# Replacing side chains on a nanobody against a Bacillaceae response regulator

The target was a DNA-binding response regulator from Bacillaceae, possibly a single domain of it.

Target sequence: MKVTSLEKEIIELIAHEVPNKEIAKILCYSQRNIEHQISKLFYKFGVQTRVGLIIATISMGLLDLSKIKKVI

Starting nanobody: EVQLVESGGGLVQPGGSLRLSCAASGSIGIILYQAWYRQAPGKGRELVAGIFLSGNQRYADSVKGRFTISRDNAKNTLYLQMNSLRPEDTAVYYCAFLIQDASTGSWRTYWGQGTLVTVSS

Computed backbone of the complex, before any changes:
Amino acid sequence: MKVTSLEKEIIELIAHEVPNKEIAKILCYSQRNIEHQISKLFYKFGVQTRVGLIIATISMGLLDLSKIKKVI
Amino acid sequence: EVQLVESGGGLVQPGGSLRLSCAASGSIGIILYQAWYRQAPGKGRELVAGIFLSGNQRYADSVKGRFTISRDNAKNTLYLQMNSLRPEDTAVYYCAFLIQDASTGSWRTYWGQGTLVTVSS
């Protein structure tokens, strides 16, 4: 499973519970673009929710849970 | 409120180096993500490099191997070491911090005013 640099950034921000509005601001994208990117990630990883995405990405080694501030 | 101030821009010849600094002041909460962006005339703002609280770093492909992001957490200061500069690196460079307010838990993005880097013969 390949993820882009942008996708990796979005995943890490979601893991810290950053809302889409602020993800868009810090990454210099429209909120609509960020929502679209997140929907594509849900499809790519076969998940339905932000929680599902984070679980899948940790399971695949794309996120290191030990380095994330408490999220859940 | 947080204020970010960039410094270190200037005129440099191709192949040269510059080091940018971005100092944060004010009520600094938890800083999750710090990044450098740049905007060339007539173009959109693009990511140059970013660093997460975890230490994870990201670089634009065009600057990998030439630029290094770093920080001094004690001083709430972000740095960008730019080596092997090229004319296409000419832009206004902005820093941005994503900060969580400790009292409310709210996330907010802060931007600096920008510092001009000109790479020309």
């Amino acid at each position: 499973m390949k993820v882009t640099s942008l996708e990796k950034e979005i995943i890490e921000l979601i893991a810290h519970e950053v809302p889409n509005k602020e993800i868009a601001k810090i990454l210099c994208y429209s909120q609509r673009n960020i929502e679209h990117q997140i929907s594509k990630l849900f499809y790519k990883f076969g998940v339905q929710t932000r929680v599902g995405l984070i679980i899948a990405t940790i399971s695949m080694g794309l996120l290191d849970l030990s380095k994330i501030k408490k999220v859940i | 409120e947080v204020q970010l101030v960039e410094s270190g821009g200037g005129l440099v010849q191709p192949g040269g180096s510059l080091r940018l600094s971005c100092a944060a002041s004010g009520s600094i909460g938890i800083i999750l993500y710090q990044a450098w962006y740049r905007q060339a005339p007539g173009k959109g703002r693009e990511l140059v490099a970013g660093i997460f609280l975890s230490g994870n770093q990201r670089y634009a492909d065009s600057v990998k191997g030439r630029f290094t992001i770093s920080r001094d957490n004690a001083k709430n200061t972000l740095y960008l070491q730019m080596n092997s500069l090229r004319p296409e690196d000419t832009a206004v460079y902005y820093c941005a911090f994503l900060i969580q307010d400790a009292s409310t838990g709210s996330w907010r993005t802060y931007w600096g005013q920008g510092t001009l880097v000109t790479v020309s013969s």

Numbering runs sequentially along each chain, without an antibody scheme. All structures and outcomes here came from computed predictions rather than measurements.

The target site was largely helical. Its acidic E9 and E12 faced the binder's CDR2, while L13 and H16 met CDR1. Target V18, P19, E22, K25 and I26 lay against CDR3, and L27 and C28 reached the framework.

Each mutant was compared with its parent, the best design up to that point.

## F97I/W107S

In CDR3, F97 grazed target I26, while W107 covered target H16, V18, P19 and E22. The F97I/W107S mutant was predicted to engage the target about as strongly as the parent, which was retained. S107 only brushed V18 and P19, but new hydrogen bonds, including one from binder Q100 to the H16 backbone, may have compensated.

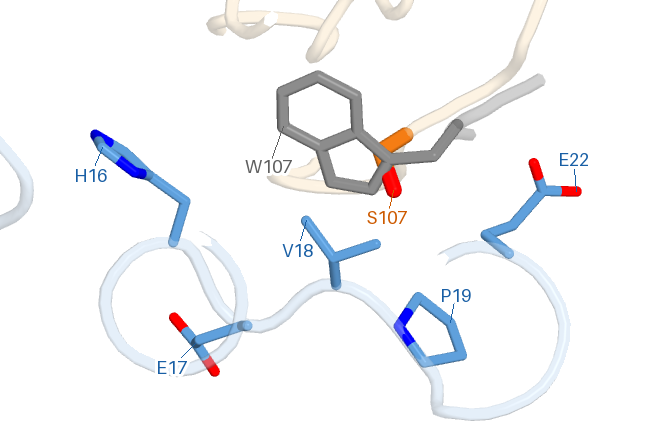
W107S near target H16, V18, P19 and E22, with the old side chain gray, the new one orange and target residues blue. Only one of the repeated predictions is pictured each time, with dashes for its possible hydrogen bonds; some don't hold up in repeat predictions, and the text doesn't count them.

## L53D

L53 in CDR2 had no lasting contact with the target. Following L53D, the target was expected to be bound about as well as before, and the parent stayed. Aspartate found no steady partner either, which probably explains why the charge mattered little.

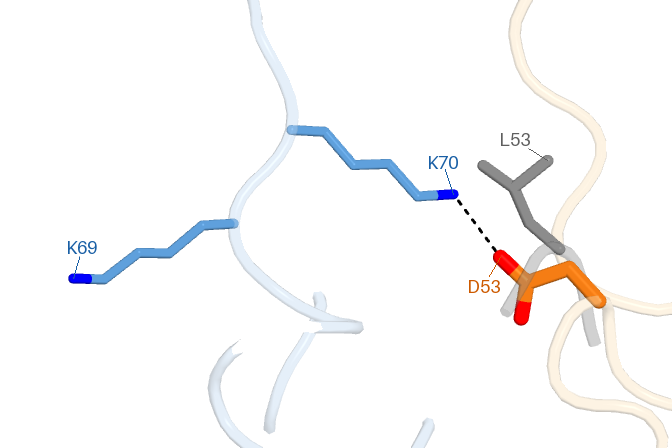
L53D near target K69 and K70.

## F52N/R58A

In CDR2, F52 lay against target E9, E12 and L13, and R58 against E9. This mutant was modelled as binding far more loosely. N52 hydrogen-bonded to E12, but A58 made no stable contact, and binder Y33 and S54 lost their bonds to the two glutamates. Shrinking both side chains probably left this helix poorly covered.

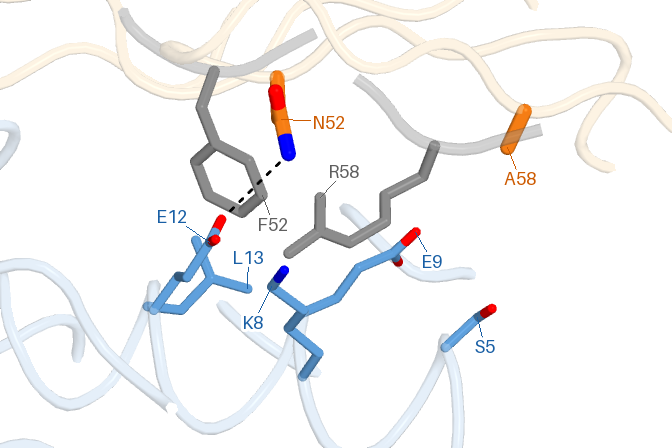
F52N/R58A near target E9, E12 and L13.

## L53I

The CDR2 leucine with no steady partner became its isomer, isoleucine. With L53I, predicted binding came out weaker than for the parent. I53 reached target K69, but binder Y33 lost its hydrogen bond to target E9. Branching closer to the backbone may have shifted the loop.

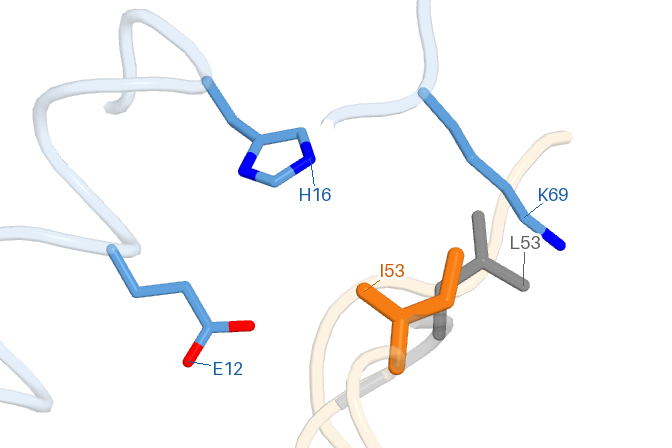
L53I near target E12, H16 and K69.

## L32G/W107Y

L32 in CDR1 touched target L13 and H16, and W107 in CDR3 covered the adjoining V18 and P19 patch. The mutant was predicted to engage the target far less strongly, and no reliable binding arrangement emerged. Glycine may have removed useful packing and loosened CDR1, though its effect could not be separated from the tyrosine's.

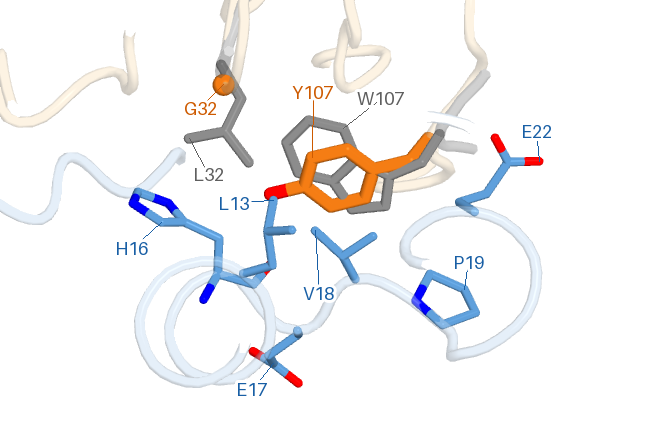
L32G/W107Y near target L13, H16, V18 and P19.

## F52E/T109Y

F52 in CDR2 rested on target E9, E12 and L13. T109 in CDR3 hydrogen-bonded to target E22 through both backbone and side chain, and touched K25 and I26. Following F52E/T109Y, far worse binding was expected. The complex could not be modelled with confidence; an acid among acids and a bulky ring at threonine's site were both plausible causes.

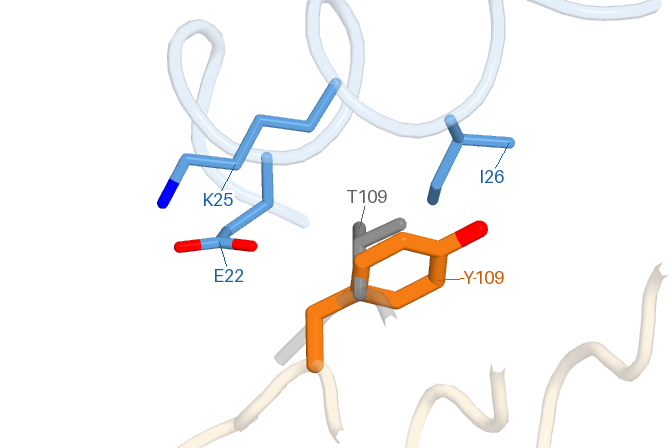
T109Y near target E22, K25 and I26.

## L98Y

L98 in CDR3 sat against the nonpolar target residues V18 and I26. With tyrosine there, the binder was predicted to hold far more loosely. It had no dependable placement, suggesting that this spot could not accommodate a larger ring with a polar tip.

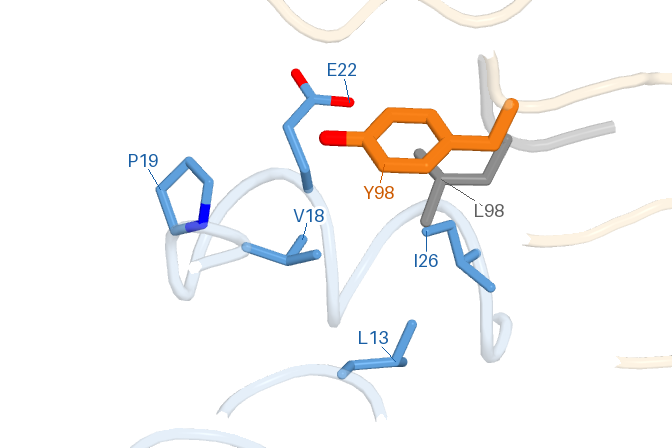
L98Y near target L13, V18 and I26.

## N56S/W107Y

N56 in CDR2 hydrogen-bonded to target E12, and W107 in CDR3 spanned target H16, V18, P19 and E22. With N56S/W107Y, computed binding came out far weaker. Y107 bonded to the backbone of target H16 and E17, while S56 only skimmed target K8 and E12. Losing the bond at 56 may have outweighed those gains, but neither replacement was tested alone.

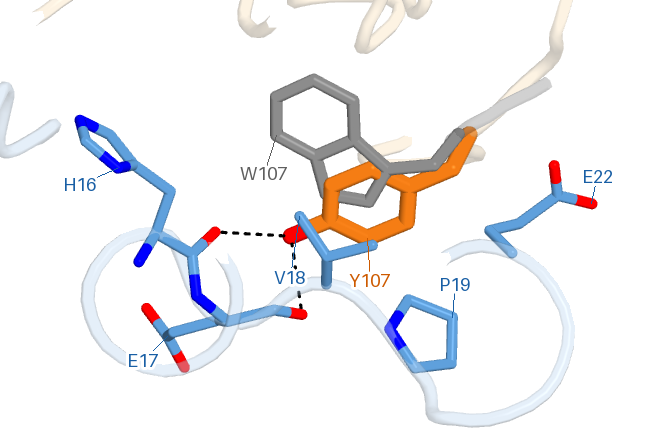
W107Y near target H16, E17, V18, P19 and E22.

## I30F/R108G

I30 in CDR1 had no steady contact, and R108 in CDR3 only grazed target E22. The mutant was predicted to engage the target more strongly and became the parent. F30 lay against target H16 and K69, while G108 remained marginal. The ring's longer reach offers a likely explanation, although glycine may also have helped CDR3 settle.

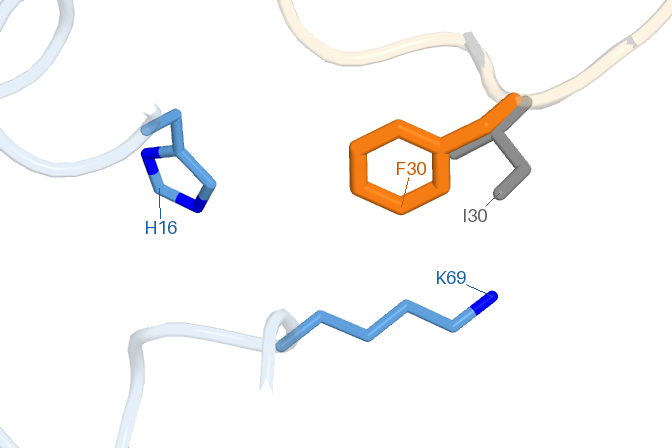
I30F near target H16 and K69.

## R58L

In the new parent, R58 of CDR2 touched target S5 and formed a salt bridge with E9. Following R58L, the target was expected to be bound far worse. Leucine contacted target K8 and E9 but could not pair with the acid, suggesting that charge mattered here beyond packing alone.

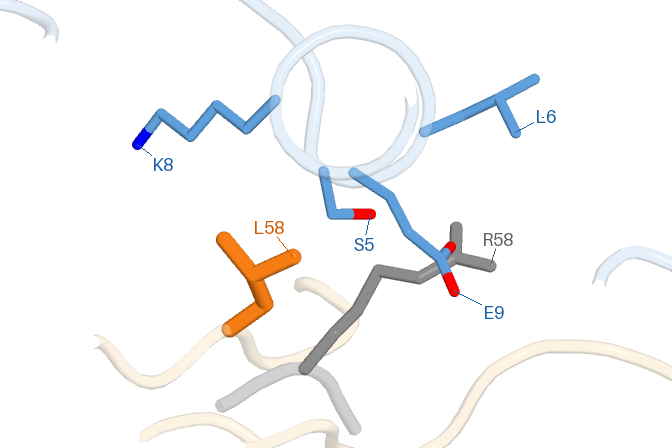
R58L near target S5, L6, K8 and E9.

## N56H

Histidine replaced the CDR2 asparagine that hydrogen-bonded to target E12. The mutant was modelled as binding much like the parent and was not carried forward. H56 bonded to target S5 and E9 instead, while binder Y33 lost its hold on E9, apparently an even trade.

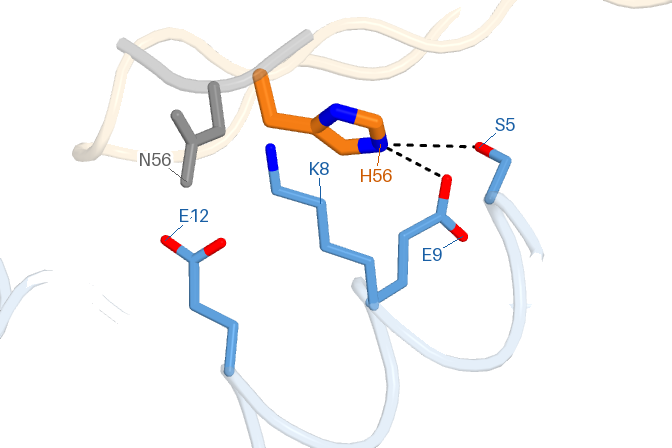
N56H near target S5, E9 and E12.

## F52R/F97V

F52 in CDR2 covered target E9, E12 and L13, and F97 in CDR3 brushed target I26. With F52R/F97V, predicted binding came out weaker. V97 stayed peripheral. R52 formed a salt bridge with E12 but gave up E9 and L13, and binder S54 and N56 lost their bonds to E12. The new pairing may have displaced more than it supplied.

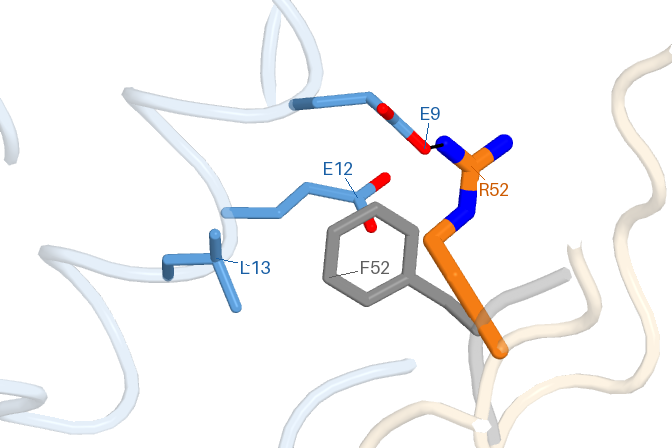
F52R near target E9, E12 and L13.

## Q34M

Q34 in CDR1 made no sustained contact with the target. The Q34M mutant was predicted to engage the target more strongly and became the parent. Methionine made no such contact either, so the contacts did not explain the gain. Better packing within the nanobody is one possibility.

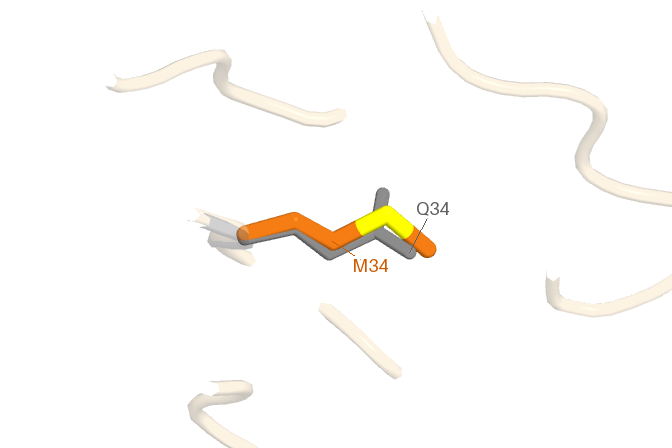
Q34M, with no target residue close enough to be drawn.

## F30A/N56D

F30 in CDR1 now touched target H16, K69 and K70, while N56 in CDR2 bonded to target E12. Following F30A/N56D, far worse binding was expected. A30 only grazed target V71. D56 formed a salt bridge with target K67 but sat near the negative E12, so lost packing and repulsion may both have contributed.

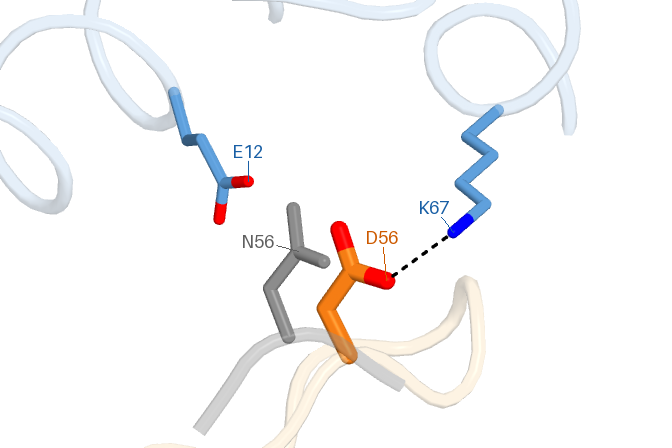
N56D near target E12 and K67.

## Y33T/S54L

Y33 in CDR1 hydrogen-bonded to target E9 and lay against I26 and L27. S54 in CDR2 bonded to target E12 and touched K67. This mutant was modelled as binding more loosely. T33 kept only I26, and L54 touched E12 and K67 without a hydrogen bond. Losing polar links to both glutamates was a likely cost.

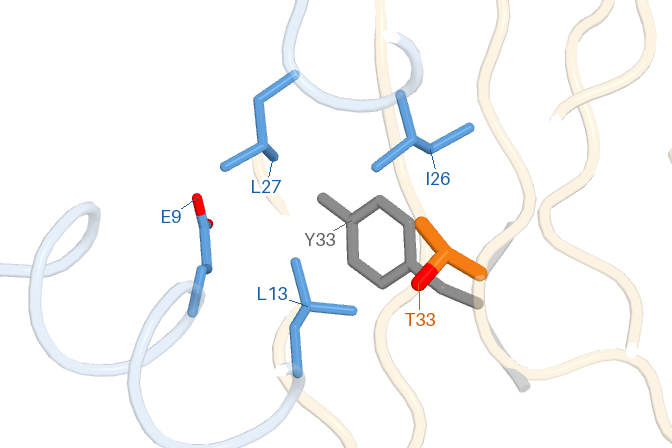
Y33T near target E9, I26 and L27.

## N56H/T109E

N56 in CDR2 and T109 in CDR3 hydrogen-bonded to target E12 and E22, respectively. With N56H/T109E, computed binding came out weaker. H56 again bonded to target S5 and E9. E109 bonded to the backbone of target I26, but lost the links to E22 and put a negative charge beside it. Since N56H alone had changed little in an earlier parent, T109E was the likelier cause.

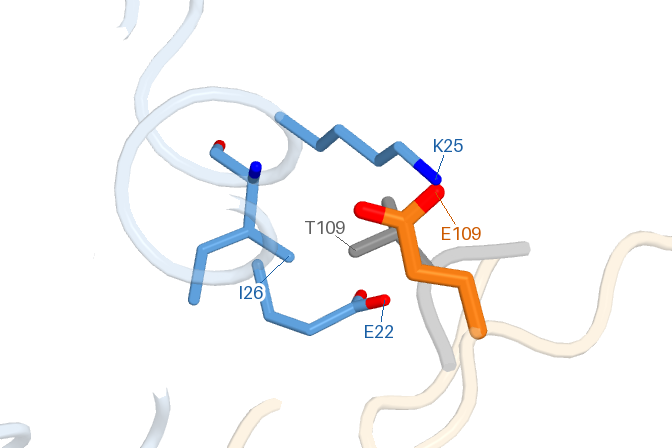
T109E near target E22, K25 and I26.

## F52L/N56R

Within CDR2, F52 touched target E9, E12 and L13, and N56 bonded to E12. The mutant was predicted to engage the target more strongly and became the parent. L52 kept the ring's partners, while R56 formed a salt bridge with E12 and lay along target K8 despite their like charges. Adding a charge pair while preserving nonpolar cover probably helped, though neither replacement was isolated.

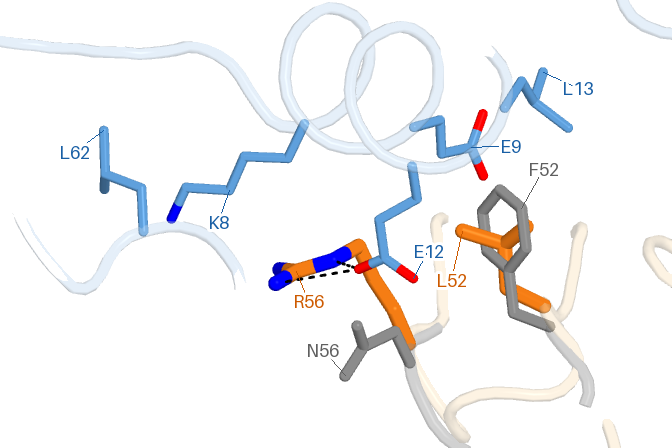
F52L/N56R near target K8, E9, E12 and L13.

## Y33S/T109K

Y33 in CDR1 linked target E9, I26 and L27, and T109 in CDR3 bonded to target E22. Following Y33S/T109K, the target was expected to be bound far worse. No trustworthy complex emerged. Any attraction between lysine and E22 apparently could not offset the loss of tyrosine's ring and threonine's close fit.

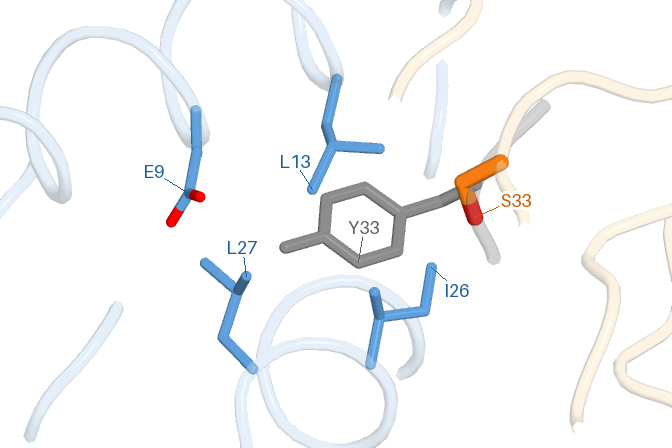
Y33S near target E9, I26 and L27.

## F30P/S54D

F30 in CDR1 rested against target H16 and K70, while S54 in CDR2 bonded to target E12. This mutant was predicted to bind far more loosely. P30 had no steady partner, D54 brought a like charge close to E12, and binder L52 lost contact with target E9 and E12. Both repulsion and lost packing probably played a part.

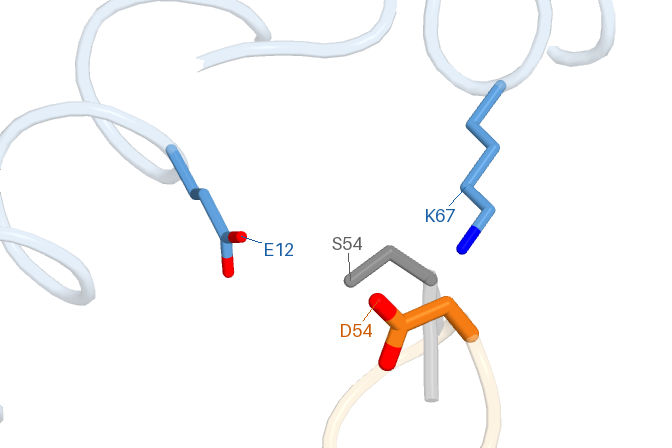
S54D near target E12 and K67.

## The I30F/Q34M/F52L/N56R/R108G design

The best design combined I30F/R108G, Q34M and F52L/N56R. It was predicted to bind far better than the starting nanobody, with a confidently modelled interface.

Final sequence: EVQLVESGGGLVQPGGSLRLSCAASGSIGFILYMAWYRQAPGKGRELVAGILLSGRQRYADSVKGRFTISRDNAKNTLYLQMNSLRPEDTAVYYCAFLIQDASTGSWGTYWGQGTLVTVSS

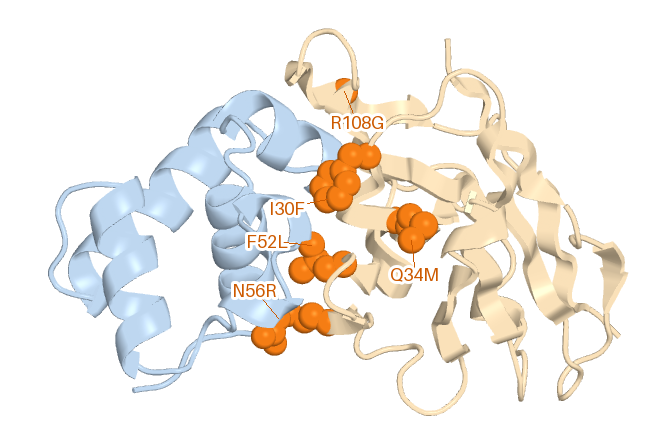
The final complex, with the target pale blue, the binder pale orange and side chains that differ from the start as orange spheres.

## What this target wants from a binder

Around target E9 and E12, the predictions favored positive charges and hydrogen-bond donors: arginines at binder positions 56 and 58, tyrosine at 33 and serine at 54. Among these, position 52 was best left nonpolar, with leucine or phenylalanine reaching target L13.

Elsewhere, they favored hydrophobic cover from binder F30 and L32 around target H16, and from binder L98 against target V18 and I26, with a compact threonine at 109 bonding to target E22. Binder W107 covered a broad patch, although serine was tolerated there alongside F97I. Methionine at 34 was favored without any steady target contact.

The predictions argued against tyrosine at 98, leucine at 58 and isoleucine at 53. They also disfavored mutants that shrank 30, 32 or 33, or placed acids at 52, 54, 56 or 109, next to the target's glutamates. Those latter lessons came from paired replacements and are less certain for any single position.